Q: The target is the uncharacterized protein AF_1993 from Archaeoglobus fulgidus.

Target sequence: NYYYEANYDKELVAYDEGVFNDRVHFTSELLGPGTYRIIAGGTGIVEDIEIIDRSGNVVAKHEDTTNLLYGSSNSFVVRVNYAPPNPGEEYEATIEIYRYVEK

Starting minibinder: SKVRITIKIEADSPEEAKKLLEEILKFALELARKLGITVMYRIKIEDGTIEIEIFVEAEDPEVAREFAKKIEQLAREIADQMGVKVEITIEVE

Computed backbone of the complex, before any changes:
């Protein structure tokens, strides 16, 4: 976004893509503290983006966006849940995660 | 105890909105470190506004309440100094 992007560098820290025909999850590696942009894309349905703490607990669930700007003072894992647009239909799923470098 | 602090920032310029956001977040992270708690946040940017949601969970409800009160006080103080409008909501979950 303009306000945030103008004053921070961002580093791609995770990327994945695939073609599927069933429900799938993308789960990131453990991410360190900081501010991240999480972009879930493709031709499938993005059901939610979940934030999981180091202990494996879901501490946040975002159902209202596929482009999430999120941060934490602790480590966390991102899980993105995808579904086919129609039962059995082949679809593409992508995930991009960027870390912002704080000033 | 879980607390959500929502701060909606309306400023005349993107630079003012960003400055206030950064001051609030810097203070929140420092205060969380002093209190030994984890904070999480989501930033939303919509048509001329920046909204930050700050989430804290503390075992002691007093710690969560103290955190929320101090963040609100700071946000209002800086916003007033800058001439920036803010709307702050605190929810206990």
């Amino acid at each position: 976004n303009y306000y945030y992007e103008a004053n921070y560098d961002k580093e791609l820290v995770a990327y994945d893509e695939g073609v599927f025909n069933d429900r799938v999850h993308f789960t990131s590696e453990l991410l360190g503290p900081g501010t991240y942009r999480i972009i879930a894309g493709g031709t499938g349905i993005v059901e939610d983006i979940e934030i999981i703490d180091r202990s494996g607990n879901v501490v946040a669930k975002h159902e209202d966006t596929t482009n999430l700007l999120y941060g934490s003072s602790n480590s966390f894992v991102v899980r993105v849940n995808y579904a086919p647009p129609n039962p059995g239909e082949e679809y593409e799923a992508t995930i991009e995660i960027y870390r912002y470098v704080e000033k | 105890s879980k607390v959500r602090i929502t701060i909606k920032i309306e400023a005349d310029s993107p630079e003012e909105a960003k400055k206030l956001l950064e001051e609030i977040l810097k203070f929140a992270l420092e205060l969380a470190r002093k209190l030994g708690i984890t904070v999480m946040y989501r930033i939303k940017i919509e048509d001329g506004t920046i909204e930050i949601e700050i989430f804290v969970e503390a075992e002691d409800p007093e710690v969560a309440r103290e955190f929320a009160k101090k963040i609100e006080q700071l946000a209002r103080e800086i916003a007033d100094q800058m001439g920036v409008k803010v709307e702050i909501t605190i929810e206990v979950e």

A: All structures and outcomes here are computational predictions, judged at the interface, rather than measurements.

Q: What do Lys2→Arg/Met40→Arg do to the binder?

A: The modelled interface stays about the same. On the binder's second strand, Arg40 lies against the target's Val59 and Tyr70 as methionine does, plausibly because both have long, flexible stems. Arg2, on the first strand, only grazes Val59. The starting design remains the incumbent.

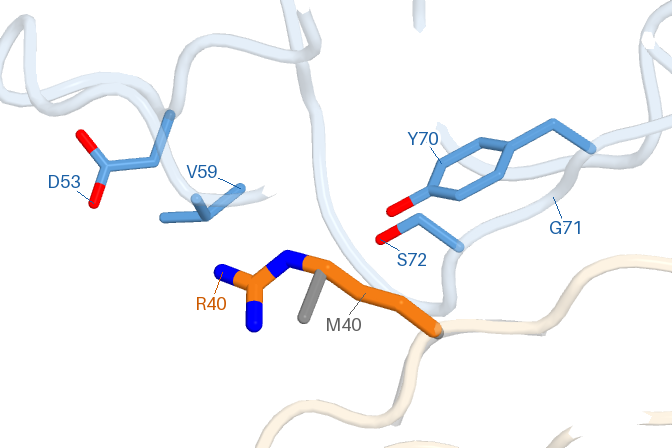
Met40→Arg is shown near target Val59 and Tyr70, with the old side chain gray, the new one orange and target residues blue. Only one of the repeated predictions is pictured each time, with dashes for its possible hydrogen bonds; a bond that most other predictions lack is treated as absent in the text.

Q: And Leu25→Met/Met40→Arg?

A: Again there is little change. Position 25, in the binder's first helix, has no stable target contact with either side chain, and Arg40 keeps methionine's partners. Neither replacement is kept.

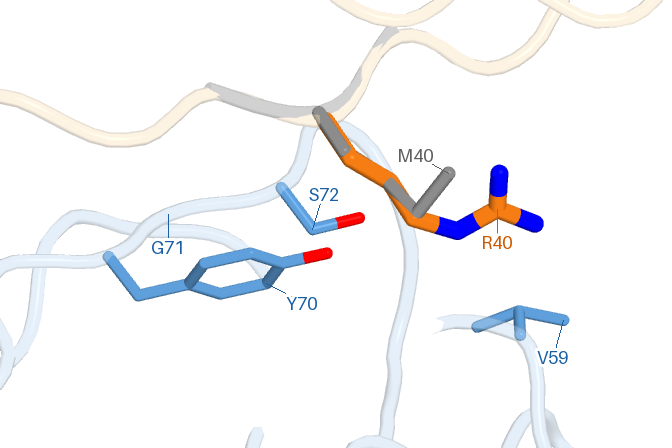
Met40→Arg appears beside target Val59, Tyr70, Gly71 and Ser72.

Q: What about Leu29→Met/Met40→Arg?

A: The modelled interface improves slightly, and this candidate becomes the incumbent. In the first helix, Leu29 touches the target's Ser73, whereas Met29 also reaches Ser72, perhaps through greater flexibility. Arg40 still meets target Val59 and Tyr70, and binder Lys18 gains contact with target Tyr8. Neither replacement is tested alone, so the gain belongs to the pair.

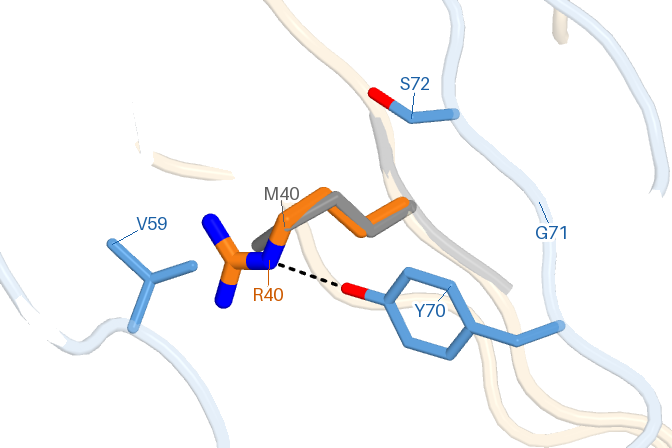
Target Val59 and Tyr70 are drawn around Met40→Arg.

Q: How does Met29→Leu/Phe55→Trp fare?

A: It comes out level with the incumbent, which stays. Leu29 gives up target Ser72, while Trp55, on the third strand, only brushes target His62 and Tyr70. Either the Ser72 contact matters little or the two small effects offset each other.

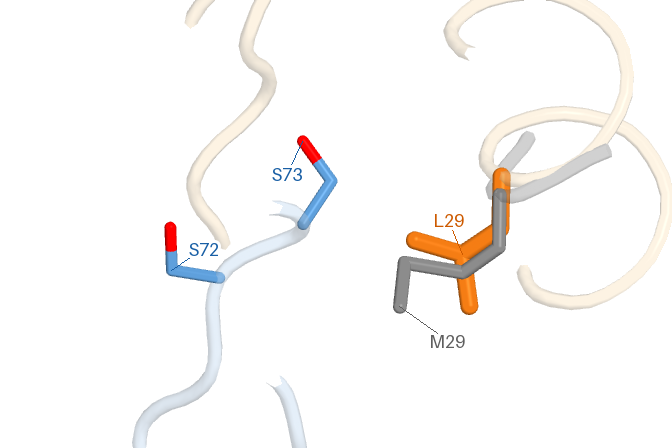
Met29→Leu is shown with target Ser72 and Ser73.

Q: And Glu15→Leu/Met29→Leu?

A: The modelled interface holds steady, so the incumbent stands. Leu15, in the first helix, gains a contact with the target's Tyr3 that glutamate lacks, and Leu29 again loses Ser72. Leucine suits an aromatic neighbour, but the pair brings no net benefit.

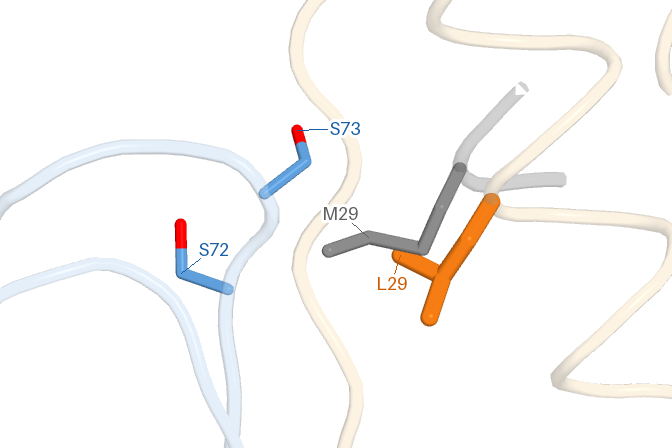
Target Ser72 and Ser73 appear beside Met29→Leu.

Q: What happens with Pro14→Tyr/Val39→Gln/Arg40→His/Arg42→Leu?

A: The modelled interface deteriorates sharply, and the candidate is dropped. The binder can no longer be placed reliably, so only the old contacts offer clues. In the incumbent, Pro14 of the first helix rests on target Tyr3. On the second strand, Val39 pairs its backbone with target Ser73, Arg40 covers target Val59 and Tyr70, and Arg42 forms a salt bridge with target Asp64. Leucine cannot make that bridge, and glutamine favors strands less than valine does. Either could contribute, but no single replacement can be blamed.

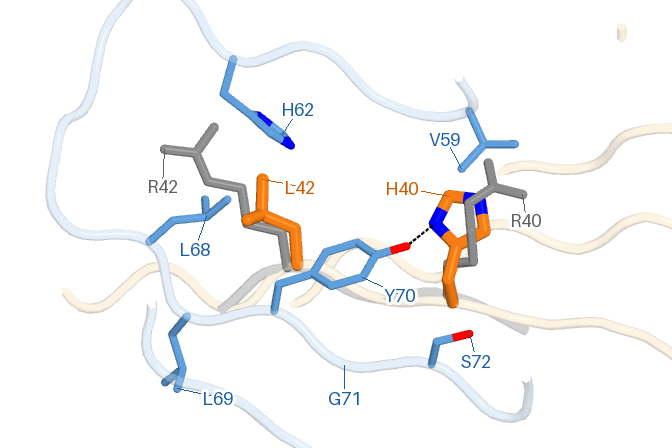
Arg40→His/Arg42→Leu are shown with target Val59, His62, Leu68 and Tyr70.

Q: What comes of Lys18→Leu/Lys19→Arg/Lys26→Arg/Met29→Leu?

A: The modelled interface improves, and all four first-helix replacements enter the incumbent. Lys18 touches the target's Tyr3, Asn7 and Tyr8, whereas Leu18 sits against Tyr4 and Asn7. An uncharged, hydrophobic side chain may suit this tyrosine-rich patch better, though its effect is not isolated. Positions 19 and 26 have no lasting target contact before or after, and Leu29 keeps only Ser73. Elsewhere, binder Arg42 gains a hydrogen bond to target His62, while binder Leu21 loses its close contact with Tyr4.

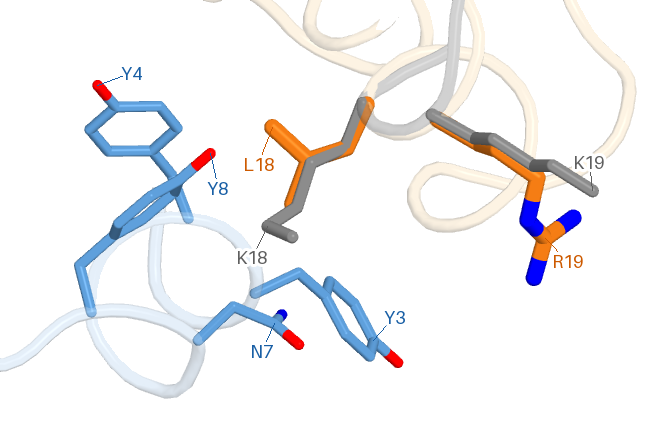
Lys18→Leu/Lys19→Arg appear near target Tyr3, Tyr4, Asn7 and Tyr8.

Q: What does Leu21→Tyr do by itself?

A: It leaves the modelled interface about where it is, and is not kept. From the first helix, Leu21 only skims the target's Tyr4, while Tyr21 lies against it and forms a hydrogen bond. Binder Ile45 also gains contact with target Leu69. These added contacts do not explain the flat result.

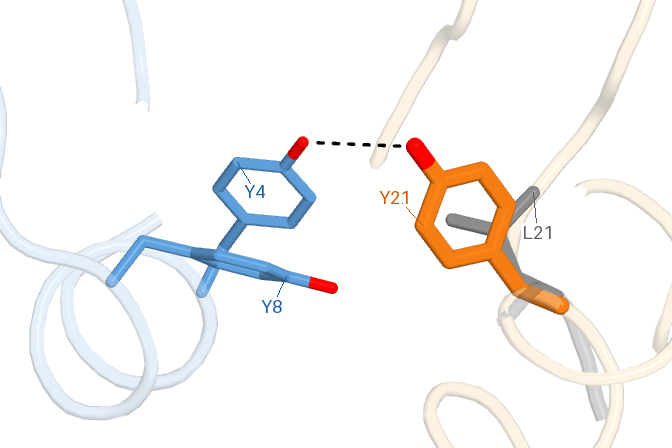
Leu21→Tyr is drawn with target Tyr4 and Tyr8.

Q: How about Leu18→Phe/Thr38→Ile/Ile50→Phe?

A: A slight improvement in the modelled interface makes this the incumbent. Phe18 keeps target Tyr4 and Asn7 and adds Tyr3. On the third strand, Phe50 also reaches Tyr3, where isoleucine has no stable contact. On the second, Ile38 trades threonine's hydrogen bond to target Asn74 for simple packing. The binder's Ile43 and Ile45 gain contacts with Tyr4 and Tyr3 respectively, and its Tyr41 adds a hydrogen bond to the backbone of target Gly34. The larger rings plausibly fill space around the tyrosines, but the three replacements share the credit.

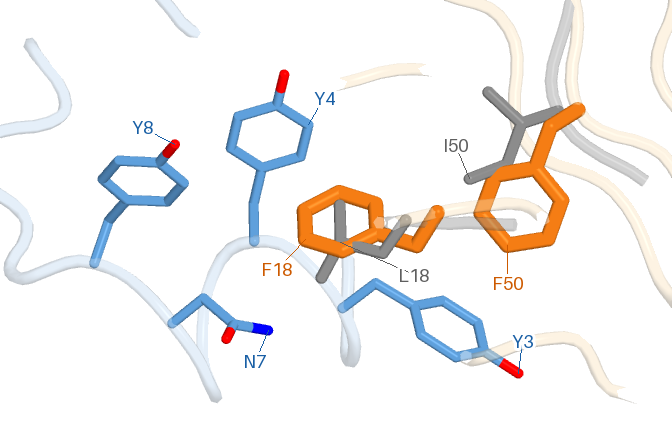
Leu18→Phe/Ile50→Phe are shown among target Tyr3, Tyr4, Asn7 and Tyr8.

Q: And Arg33→Tyr/Val39→Ile?

A: There is no appreciable difference, so the incumbent stays. Position 33, in the first helix, does not engage the target with either residue. Ile39 retains valine's hydrogen bonds with target Ser73, probably because they use the backbone and both side chains favor strands.

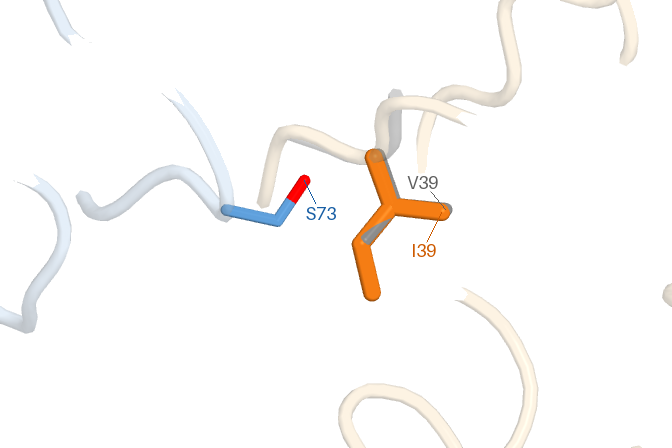
Val39→Ile appears next to target Ser73.

Q: What about Glu10→Thr/Val39→Ile?

A: The modelled interface is essentially unchanged, and neither is carried forward. Position 10, on the first strand, has no persistent target partner either way. Ile39 keeps Ser73 and adds a backbone hydrogen bond to target Ser72. Binder Arg26 gains a hydrogen bond to target Tyr8 and a salt bridge with target Glu102, without evident benefit.

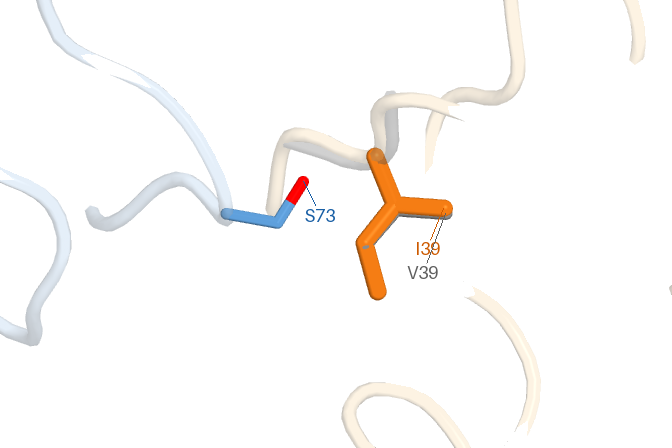
Target Ser73 is drawn alongside Val39→Ile.

Q: How does Ile38→Phe/Phe55→Trp/Ile71→Leu compare?

A: It roughly matches the incumbent and does not replace it. Phe38 rests on target Asn74 as isoleucine does, Trp55 again makes only glancing contact with target His62 and Tyr70, and position 71, in the binder's second helix, stays out of the interface. New polar contacts, including a salt bridge from binder Lys44 to target Asp64, yield no net gain.

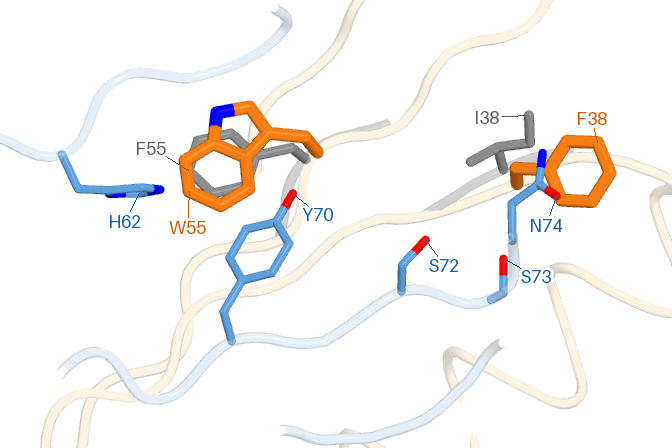
Ile38→Phe/Phe55→Trp are shown with target His62, Tyr70 and Asn74.

Q: And Ile38→Phe/Val39→Ile/Ile71→Leu?

A: The modelled interface hardly shifts, leaving the incumbent in place. Phe38 now touches target Ser73 as well as Asn74, Ile39 adds the backbone bond to Ser72, and binder Leu71 remains uninvolved. Binder Arg40 and Arg42 make extra contacts with target Tyr70. This end of the strand seems to tolerate somewhat larger hydrophobic residues without rewarding them.

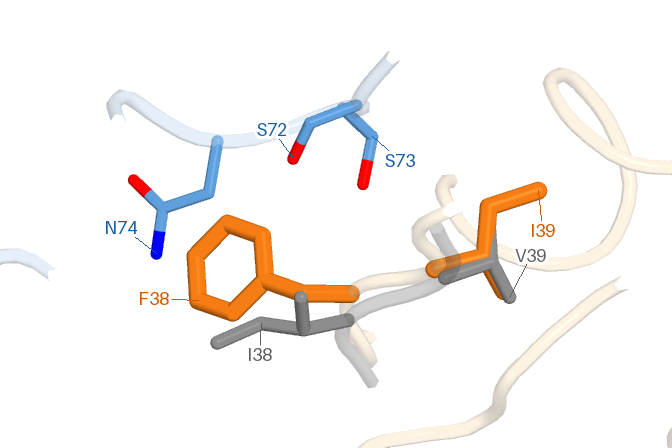
Ile38→Phe/Val39→Ile appear with target Ser72, Ser73 and Asn74.

Q: What happens with Val39→Tyr/Tyr41→His/Arg42→Ser?

A: The modelled interface deteriorates greatly, and the incumbent is retained. No dependable bound arrangement is predicted. In the incumbent, Tyr41 hydrogen-bonds to target Gly34 and Thr35 and pairs its backbone with target Gly71. The shorter histidine may not reach as far, serine cannot replace Arg42's salt bridge to Asp64, and a bulky Tyr39 might disturb the pairing with Ser73. These are inferences, and the three effects cannot be separated.

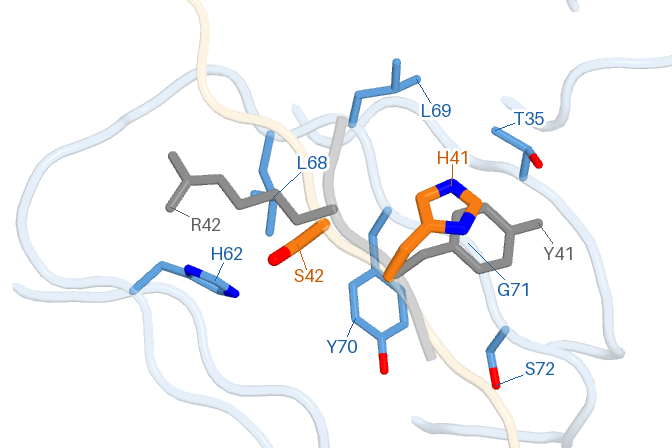
Tyr41→His/Arg42→Ser are drawn with target Thr35, His62, Leu68 and Gly71.

Q: Which design is best overall?

A: The incumbent, carrying Lys18→Phe/Lys19→Arg/Lys26→Arg/Thr38→Ile/Met40→Arg/Ile50→Phe, with position 29 back to leucine. Its modest steps add up to a modelled interface that is far better than the starting one and is confidently predicted.

Final sequence: SKVRITIKIEADSPEEAFRLLEEILRFALELARKLGIIVRYRIKIEDGTFEIEIFVEAEDPEVAREFAKKIEQLAREIADQMGVKVEITIEVE

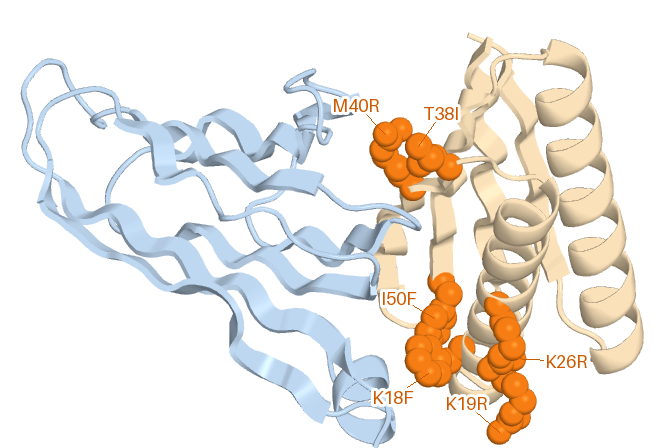
The whole final complex shows the target in pale blue and the binder in pale orange, with side chains that differ from the start as orange spheres.

Q: What does this target want from a binder?

A: The predictions favor a binder strand whose Val39, Tyr41 and Ile43 pair backbones with the target's Ser73, Gly71 and Leu69. Along that strand, they favor valine or isoleucine at 39, a tyrosine at 41 reaching target Gly34 and Thr35, and an arginine at 42 opposite target Asp64. Position 40 accepts a long side chain, methionine or arginine, over target Val59 and Tyr70.

They also favor hydrophobic cover for the target's Tyr3 and Tyr4, supplied by binder Pro14, Phe18, Ile43, Ile45 and Phe50. Near target Ser73 and Asn74, leucine or methionine serves at binder position 29, and isoleucine or phenylalanine at 38.

Extra peripheral contacts often bring no predicted gain. The main thing to avoid is rewriting several central strand residues at once: both large deteriorations replace Val39 with a dissimilar residue and remove Arg42, although neither change is tested alone.